Interviewer: The target is an HxlR family transcriptional regulator from Advenella incenata.

Its sequence: MDKNNTLASLSGLAQMKKNVSVPARSNLCPVARFGEILAGKWATPVIYRLILADGPVRFNTLQRTLRPISQKELSRHLRHFEALGMVTRQVYAEVPPRVEYLVTDFGRTLREPIEALAHWAEQYFPVSGQVHAATPDQQHALVAAAQGDRA

The starting binder: PDIEEIIYAVEEAGDDDELFIEIIEDFILENFPSPENSDEAISILKSFFGDDDDDEPDYDIDTLLLYIRQLFSDEPPEVIDAIQYLLESYFYDN

This is the structural model for those sequences.
């Protein structure tokens, strides 16, 4: 195949990828839709770190804070949040360039729900593995939930 | 090589940075008219994928693409678009 034909085909595919919008949200219930927005191990820590920073954060600073997140994983989540309008990028044209990320006002609305979930997790699943702040009734519910899908 | 072969080779690389770097280096050497630009582009890509903690890049893949487009604006824009497609496929579609 002619090199020009191969390049034109790849160039056209690159333009199609740039123009692909974020897929429409699913028709799942709101809780499930929230889980899709923050899916995976790293989505919540990434956006929450940006919320806490209260200002622009450099890519390398964010990666070091969230180690062992890989460069590939971090890039993917930042693009995801940028596409949703929750994060903006600021590129500084130095050599080599640097990039900073800033949570938007829309992205900042995730602070309250994330902190509510973090508080719940700290209360019932602390790092030490001991549920010391729970009442006996809460401990029974927690143990039942951990052992199965009992409601 | 045709477009399907290059795309398939990137898919086959999976998470193997060394193999992906080899694919994109070959593409640059075949398609950049300027040997100086080829050498510089290859150097930037090798630095971006390096694992030296002291030299970790302070930018993401989208910023790498912008950097390449600015530095090599005298290369054919369809070659730069193809590099973008291959990098995006490696980082976001694998």
């Amino acid at each position: 195949m002619d090199k020009n034909n191969t390049l034109a085909s790849l160039s056209g595919l690159a333009q199609m990828k740039k123009n692909v919008s974020v897929p429409a949200r699913s028709n799942l219930c709101p809780v499930a839709r929230f889980g899709e927005i923050l899916a995976g191990k790293w989505a919540t820590p990434v956006i929450y770190r940006l919320i806490l920073a209260d200002g622009p954060v450099r890519f390398n600073t964010l990666q070091r804070t969230l180690r062992p997140i890989s460069q590939k994983e971090l890039s993917r989540h930042l693009r995801h949040f940028e596409a949703l309008g929750m994060v903006t990028r600021q590129v500084y044209a130095e050599v080599p360039p640097r990039v900073e990320y800033l949570v938007t006002d829309f992205g900042r609305t995730l602070r309250e729900p994330i902190e509510a979930l973090a508080h719940w997790a700290e209360q019932y699943f602390p790092v030490s593995g001991q549920v010391h702040a729970a009442t006996p009734d809460q401990q029974h519910a927690l143990v039942a939930a951990a052992q199965g899908d009992r409601a | 090589p045709d477009i399907e072969e290059i795309i398939y080779a990137v898919e086959e690389a999976g998470d193997d940075d060394e193999l992906f770097i080899e694919i994109i280096e070959d593409f640059i050497l075949e398609n950049f008219p300027s040997p100086e630009n080829s050498d510089e582009a290859i150097s930037i890509l090798k630095s971006f994928f390096g694992d030296d903690d002291d030299d970790e890049p302070d930018y993401d893949i989208d910023t790498l693409l912008l950097y390449i487009r600015q530095l090599f604006s005298d290369e054919p824009p369809e070659v730069i678009d193809a590099i973008q497609y291959l990098l995006e496929s490696y980082f976001y579609d694998n």

Designer: The structures and binding effects discussed here, however believable, are computed rather than measured.

Interviewer: What happens when the binder takes D60Y, Q84E, Y92S and D93A?

Designer: That set is predicted to be harmful. In the baseline, our best design so far, Asp60 forms a salt bridge with target Arg89 and a hydrogen bond with target Tyr101. Binder Tyr92 lies against target Arg76 and Arg79, while Asp93 pairs with target Lys17. The variant cannot be placed reliably, but removing those charge pairs is a plausible cost.

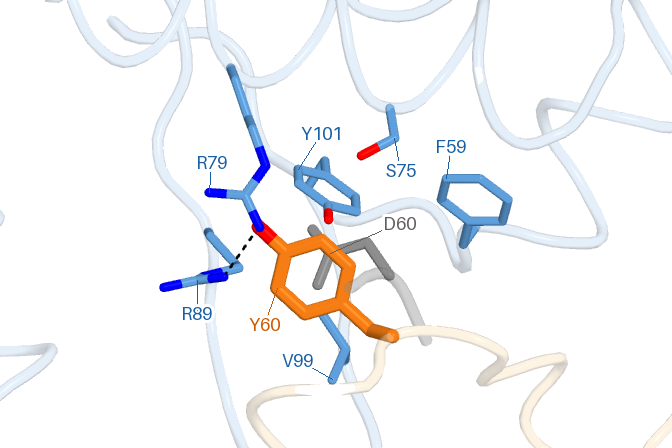
D60Y, with the old side chain gray, the new one orange and target residues, including Arg89 and Tyr101, blue. Throughout, dashed lines are the polar contacts of just the one model drawn; a bond that most other predictions lack is treated as absent in the text.

Interviewer: What about I3L, D53E, Y59W and Y92E?

Designer: This is a poorer predicted binder, with uncertain geometry. Originally, binder Ile3 meets target Leu10 and Leu13, and binder Tyr59 meets target Pro97 and Val99. Reshaping these side chains or losing the binder's ring at 92 could spoil the fit.

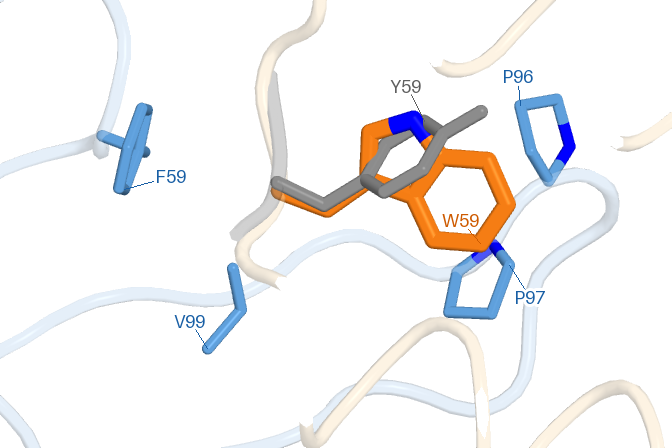
Y59W beside target Phe59, Pro96, Pro97 and Val99.

Interviewer: And E30Q with Y59F?

Designer: They are predicted to be harmless, but bring no gain, so the baseline stays. Glu30 hydrogen-bonds to target Lys3 through its backbone, which glutamine could also do, and phenylalanine keeps a ring for target Pro97. That is inference, as the new contacts are unresolved.

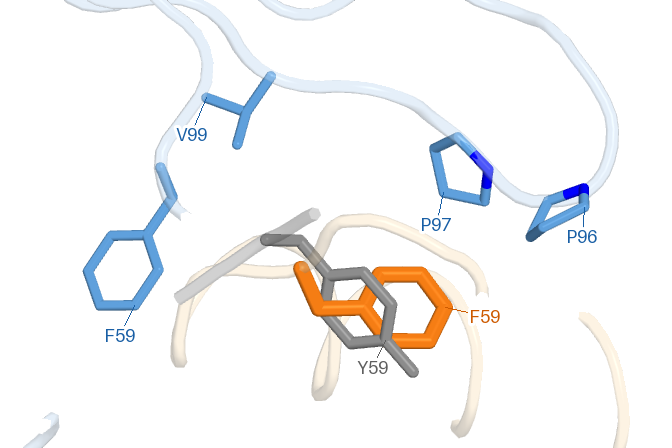
Y59F near target Pro96, Pro97 and Val99.

Interviewer: How do N31E and T63D fare?

Designer: They are expected to hurt. Binder Asn31 only grazes the target, whereas Thr63 hydrogen-bonds to target Arg89 and nestles against target Val91 and Pro97. No dependable structure emerges, but a charged aspartate may suit that partly nonpolar spot poorly.

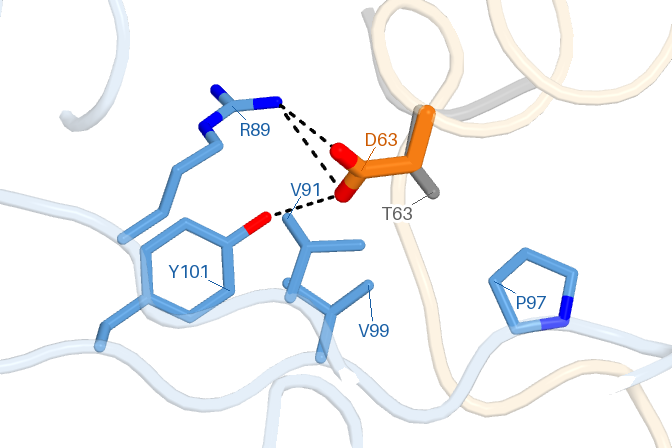
T63D among target Arg89, Val91 and Pro97.

Interviewer: Suppose we combine F48L, D62E, Q70I and Y90W?

Designer: Predicted binding is poorer. In the baseline, Phe48 rests against target Gln71, Asp62 pairs with target Arg79, and the backbone of Tyr90 bonds to target Lys72. Even glutamate, which preserves the charge, alters its reach. Without a trustworthy new arrangement, the cause stays open.

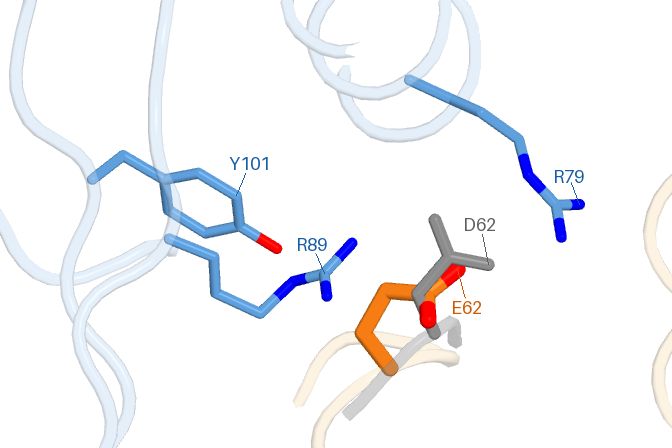
D62E with target Arg79, Arg89 and Tyr101.

Interviewer: What do F27L and Y92F do?

Designer: Together they are predicted to be harmful. Binder Phe27 contacts target Leu7 and Leu10, and Tyr92 lies along target Arg76 and Arg79. Both replacements are chemically mild and their placement is uncertain, so the contacts don't explain the decline.

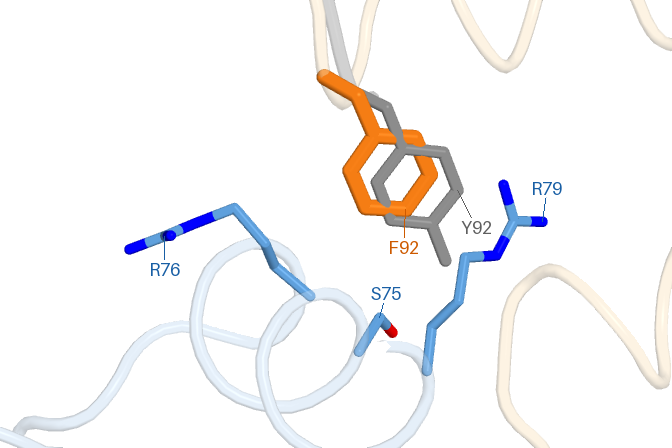
Y92F beside target Ser75, Arg76 and Arg79.

Interviewer: And D2E with N94F?

Designer: They are expected to be neutral, and aren't kept. Binder Asp2 touches target Met1, and binder Asn94 just brushes target Lys72. The new contacts are unclear, though chain ends often tolerate substitution.

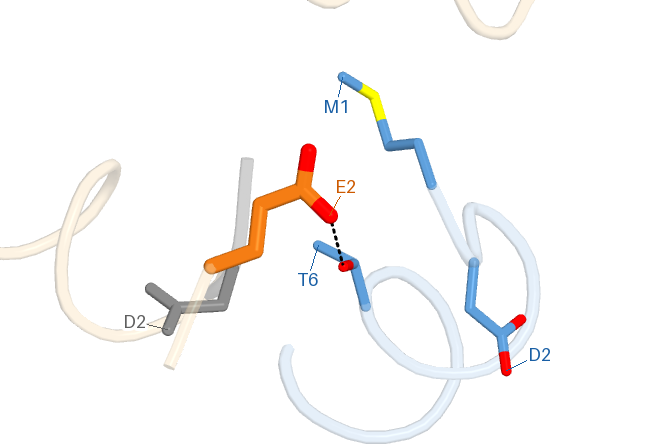
D2E near target Met1, Asp2 and Thr6.

Interviewer: How about F27M and A82I?

Designer: That pair is predicted to be harmless, leaving the baseline in place. Binder Met27 loses phenylalanine's contacts with target Leu7 and Leu10, while the larger Ile82 reaches both leucines, where alanine reached only Leu10. Some nearby packing also disappears, so gains and losses may cancel.

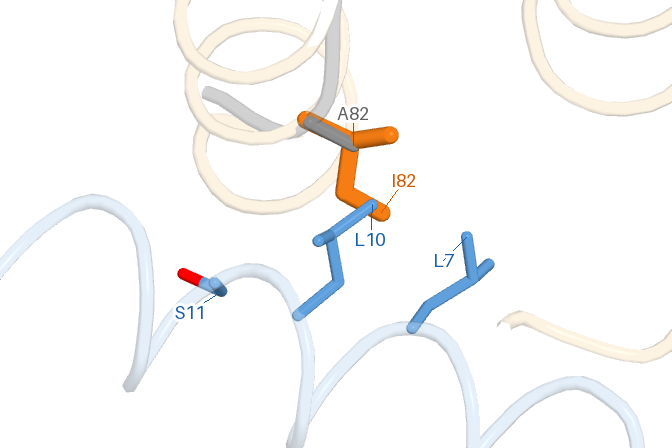
A82I with target Leu7, Leu10 and Ser11.

Interviewer: What comes of D60I and Q70Y?

Designer: A poorer predicted binder, which can't be positioned with confidence. Binder Gln70 has no consistent target partner, so suspicion falls on position 60, though it isn't isolated. Like tyrosine earlier, isoleucine cannot offer target Arg89 a negative charge.

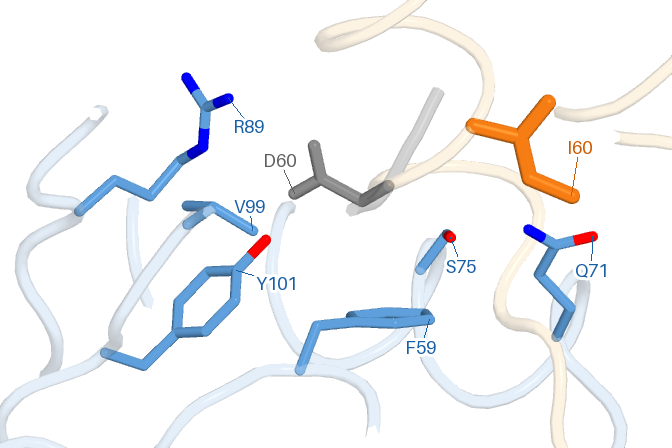
D60I laid onto the earlier design's pose, near target Phe59, Arg89 and Tyr101.

Interviewer: And Y67V with Y85I?

Designer: These are expected to hurt. Binder Tyr67 sits against target Pro96 and Pro97, and binder Tyr85 covers target Leu10, Leu13, Ala14 and Lys17. Aromatic rings offer broad surfaces that suit prolines, and smaller branched side chains may cover less, although the resulting geometry is uncertain.

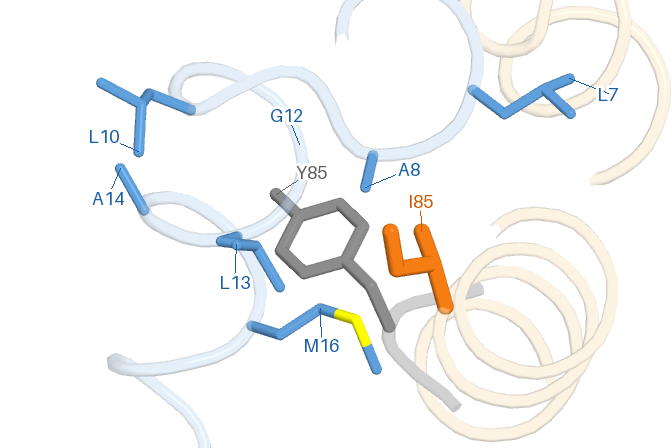
Y85I near target Leu10, Leu13 and Ala14.

Interviewer: What about F27K, P57N, F91R and Y92N?

Designer: The combination is predicted to be harmful, and yields no reliable complex. It removes aromatic side chains that contact the target, and a proline that may steady the binder's loop. Since Phe91 leans on target Lys72, arginine there might also be repelled.

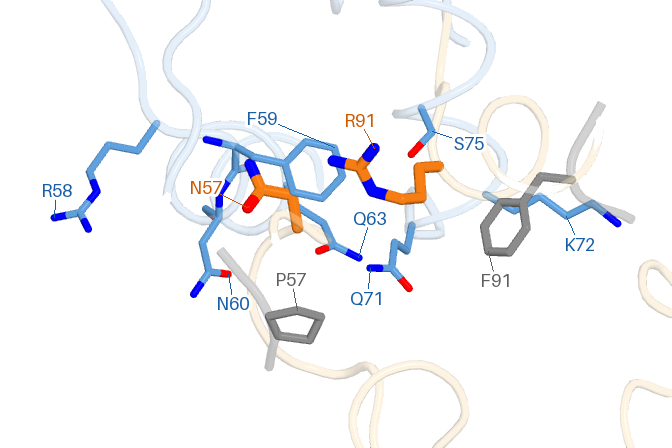
P57N and F91R laid onto the earlier design's pose, with target Asn60, Gln71 and Lys72.

Interviewer: How do D53V and E56R fare?

Designer: They give a far better predicted binder, which becomes the baseline. In this binder loop, Asp53 has no stable target contact and Glu56 only skims the surface. Now Val53 fits against target Asn60, Gln63 and Arg64, Arg56 hydrogen-bonds to target Gln63 and Gln71, and both bond through their backbones to target Asn60. Binder Asp54 gains a salt bridge to target Arg64, although binder Asp58 loses a backbone bond to target Val99. Thinning the loop's crowded negative charge may let it settle against the target, but the credit belongs to the pair.

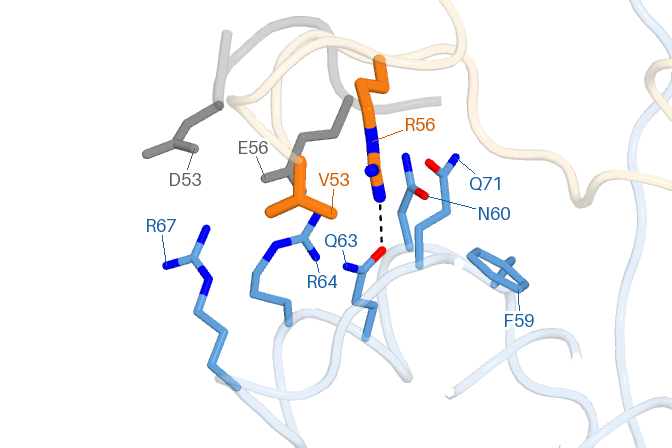
E56R and D53V with target Asn60, Gln63, Arg64 and Gln71.

Interviewer: From there, what do E11K, I61V, R69K and Y92F do?

Designer: They are predicted to be helpful, and all carry forward. Binder Phe92 retains tyrosine's contacts with target Ser75, Arg76 and Arg79, suggesting the hydroxyl is dispensable here. Binder Lys11 and Val61 make no lasting target contact, and Lys69 sits near the like charge of target Lys18, so the contacts don't account for the gain. Y92F also appears in the poorer design with F27L, which shows why a group's outcome can't be assigned to each member.

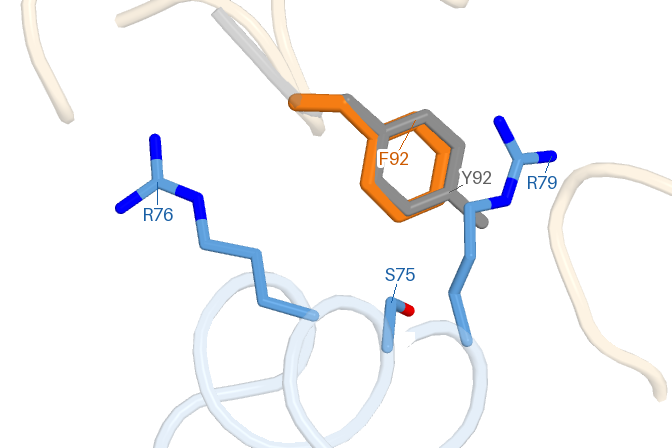
Y92F against target Ser75, Arg76 and Arg79.

Interviewer: And Y67I with D81F?

Designer: They are expected to make little difference, so neither is adopted. Binder Ile67 keeps target Pro97 but lets go of Pro96, and Phe81 loses aspartate's hydrogen bond to target Ser11. Binder Ser89 also loses its bond to target Lys17. Those contacts seem dispensable in this baseline.

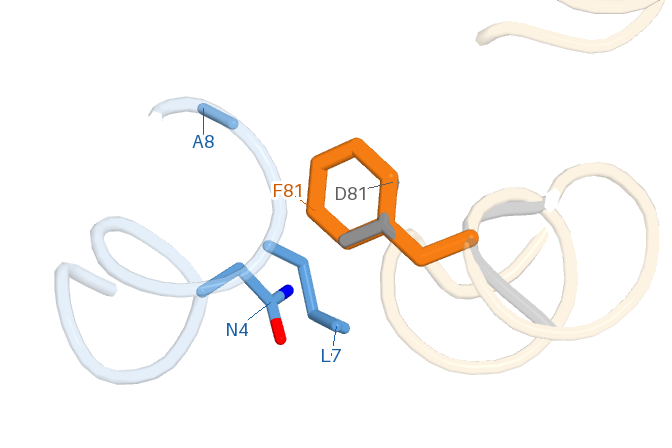
D81F, with the old binder laid onto the new pose, near target Asn4, Leu7 and Ala8.

Interviewer: What about I21V and L65A?

Designer: They are expected to help, and join the baseline. Neither helical position holds a target contact before or after, while binder Ile3 and Phe27 lose packing against the target's N-terminal stretch. Smaller side chains might adjust how the binder's helices fit together, but the contacts offer no explanation.

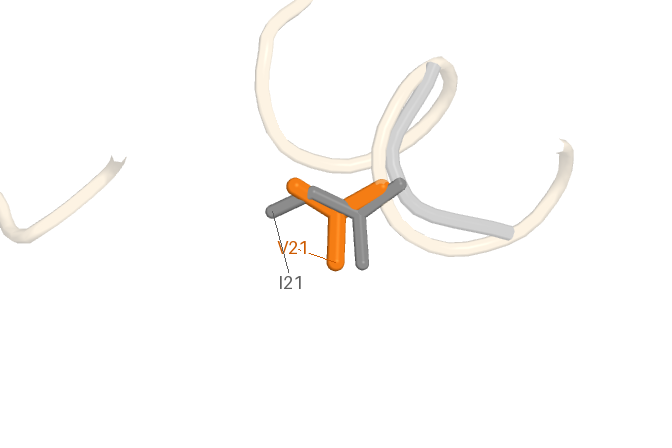
I21V, with no target residue close enough to be drawn.

Interviewer: Which design comes out best overall?

Designer: The one carrying E11K, I21V, D53V, E56R, I61V, L65A, R69K and Y92F. It is a far better predicted binder than the start, with a confidently modelled interface.

Its sequence: PDIEEIIYAVKEAGDDDELFVEIIEDFILENFPSPENSDEAISILKSFFGDDVDDRPDYDVDTLALYIKQLFSDEPPEVIDAIQYLLESYFFDN

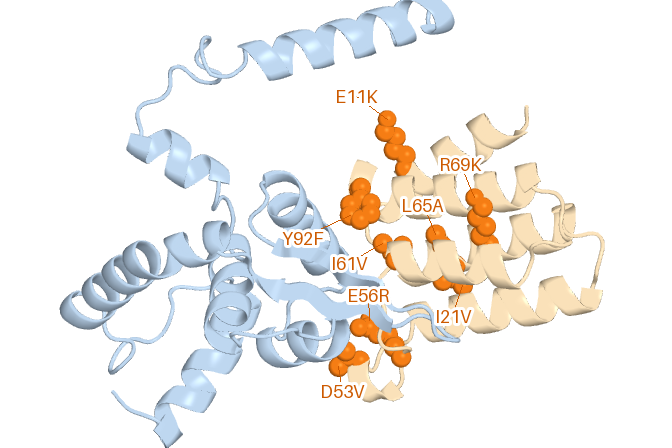
The whole final complex, with the target pale blue, the binder pale orange and side chains that differ from the start as orange spheres.

Interviewer: So what does this target want from a binder?

Designer: The predictions favor acidic side chains facing its arginines: binder Asp54 with target Arg64 and Arg67, Asp58 with target Arg58, Asp60 with target Arg89, and Asp62 and Glu88 with target Arg79. Yet acid isn't favored everywhere. The large gain comes with nonpolar Val53 and long, hydrogen-bonding Arg56 together, in a binder loop whose backbone engages target Asn60.

They also favor aromatic rings at binder positions 91 and 92, along the target helix from Gln71 to Arg79, and packing against target Pro96 and Pro97 from binder positions 59, 63 and 67. There, phenylalanine appears tolerated at 59 and isoleucine at 67. Contacts with the target's N-terminal stretch seem less important in the later designs. With the caution that every change comes in company, the predictions argue against replacing the binder's Asp60 with a bulky uncharged residue, putting an acid at 63, or removing the ring at 92.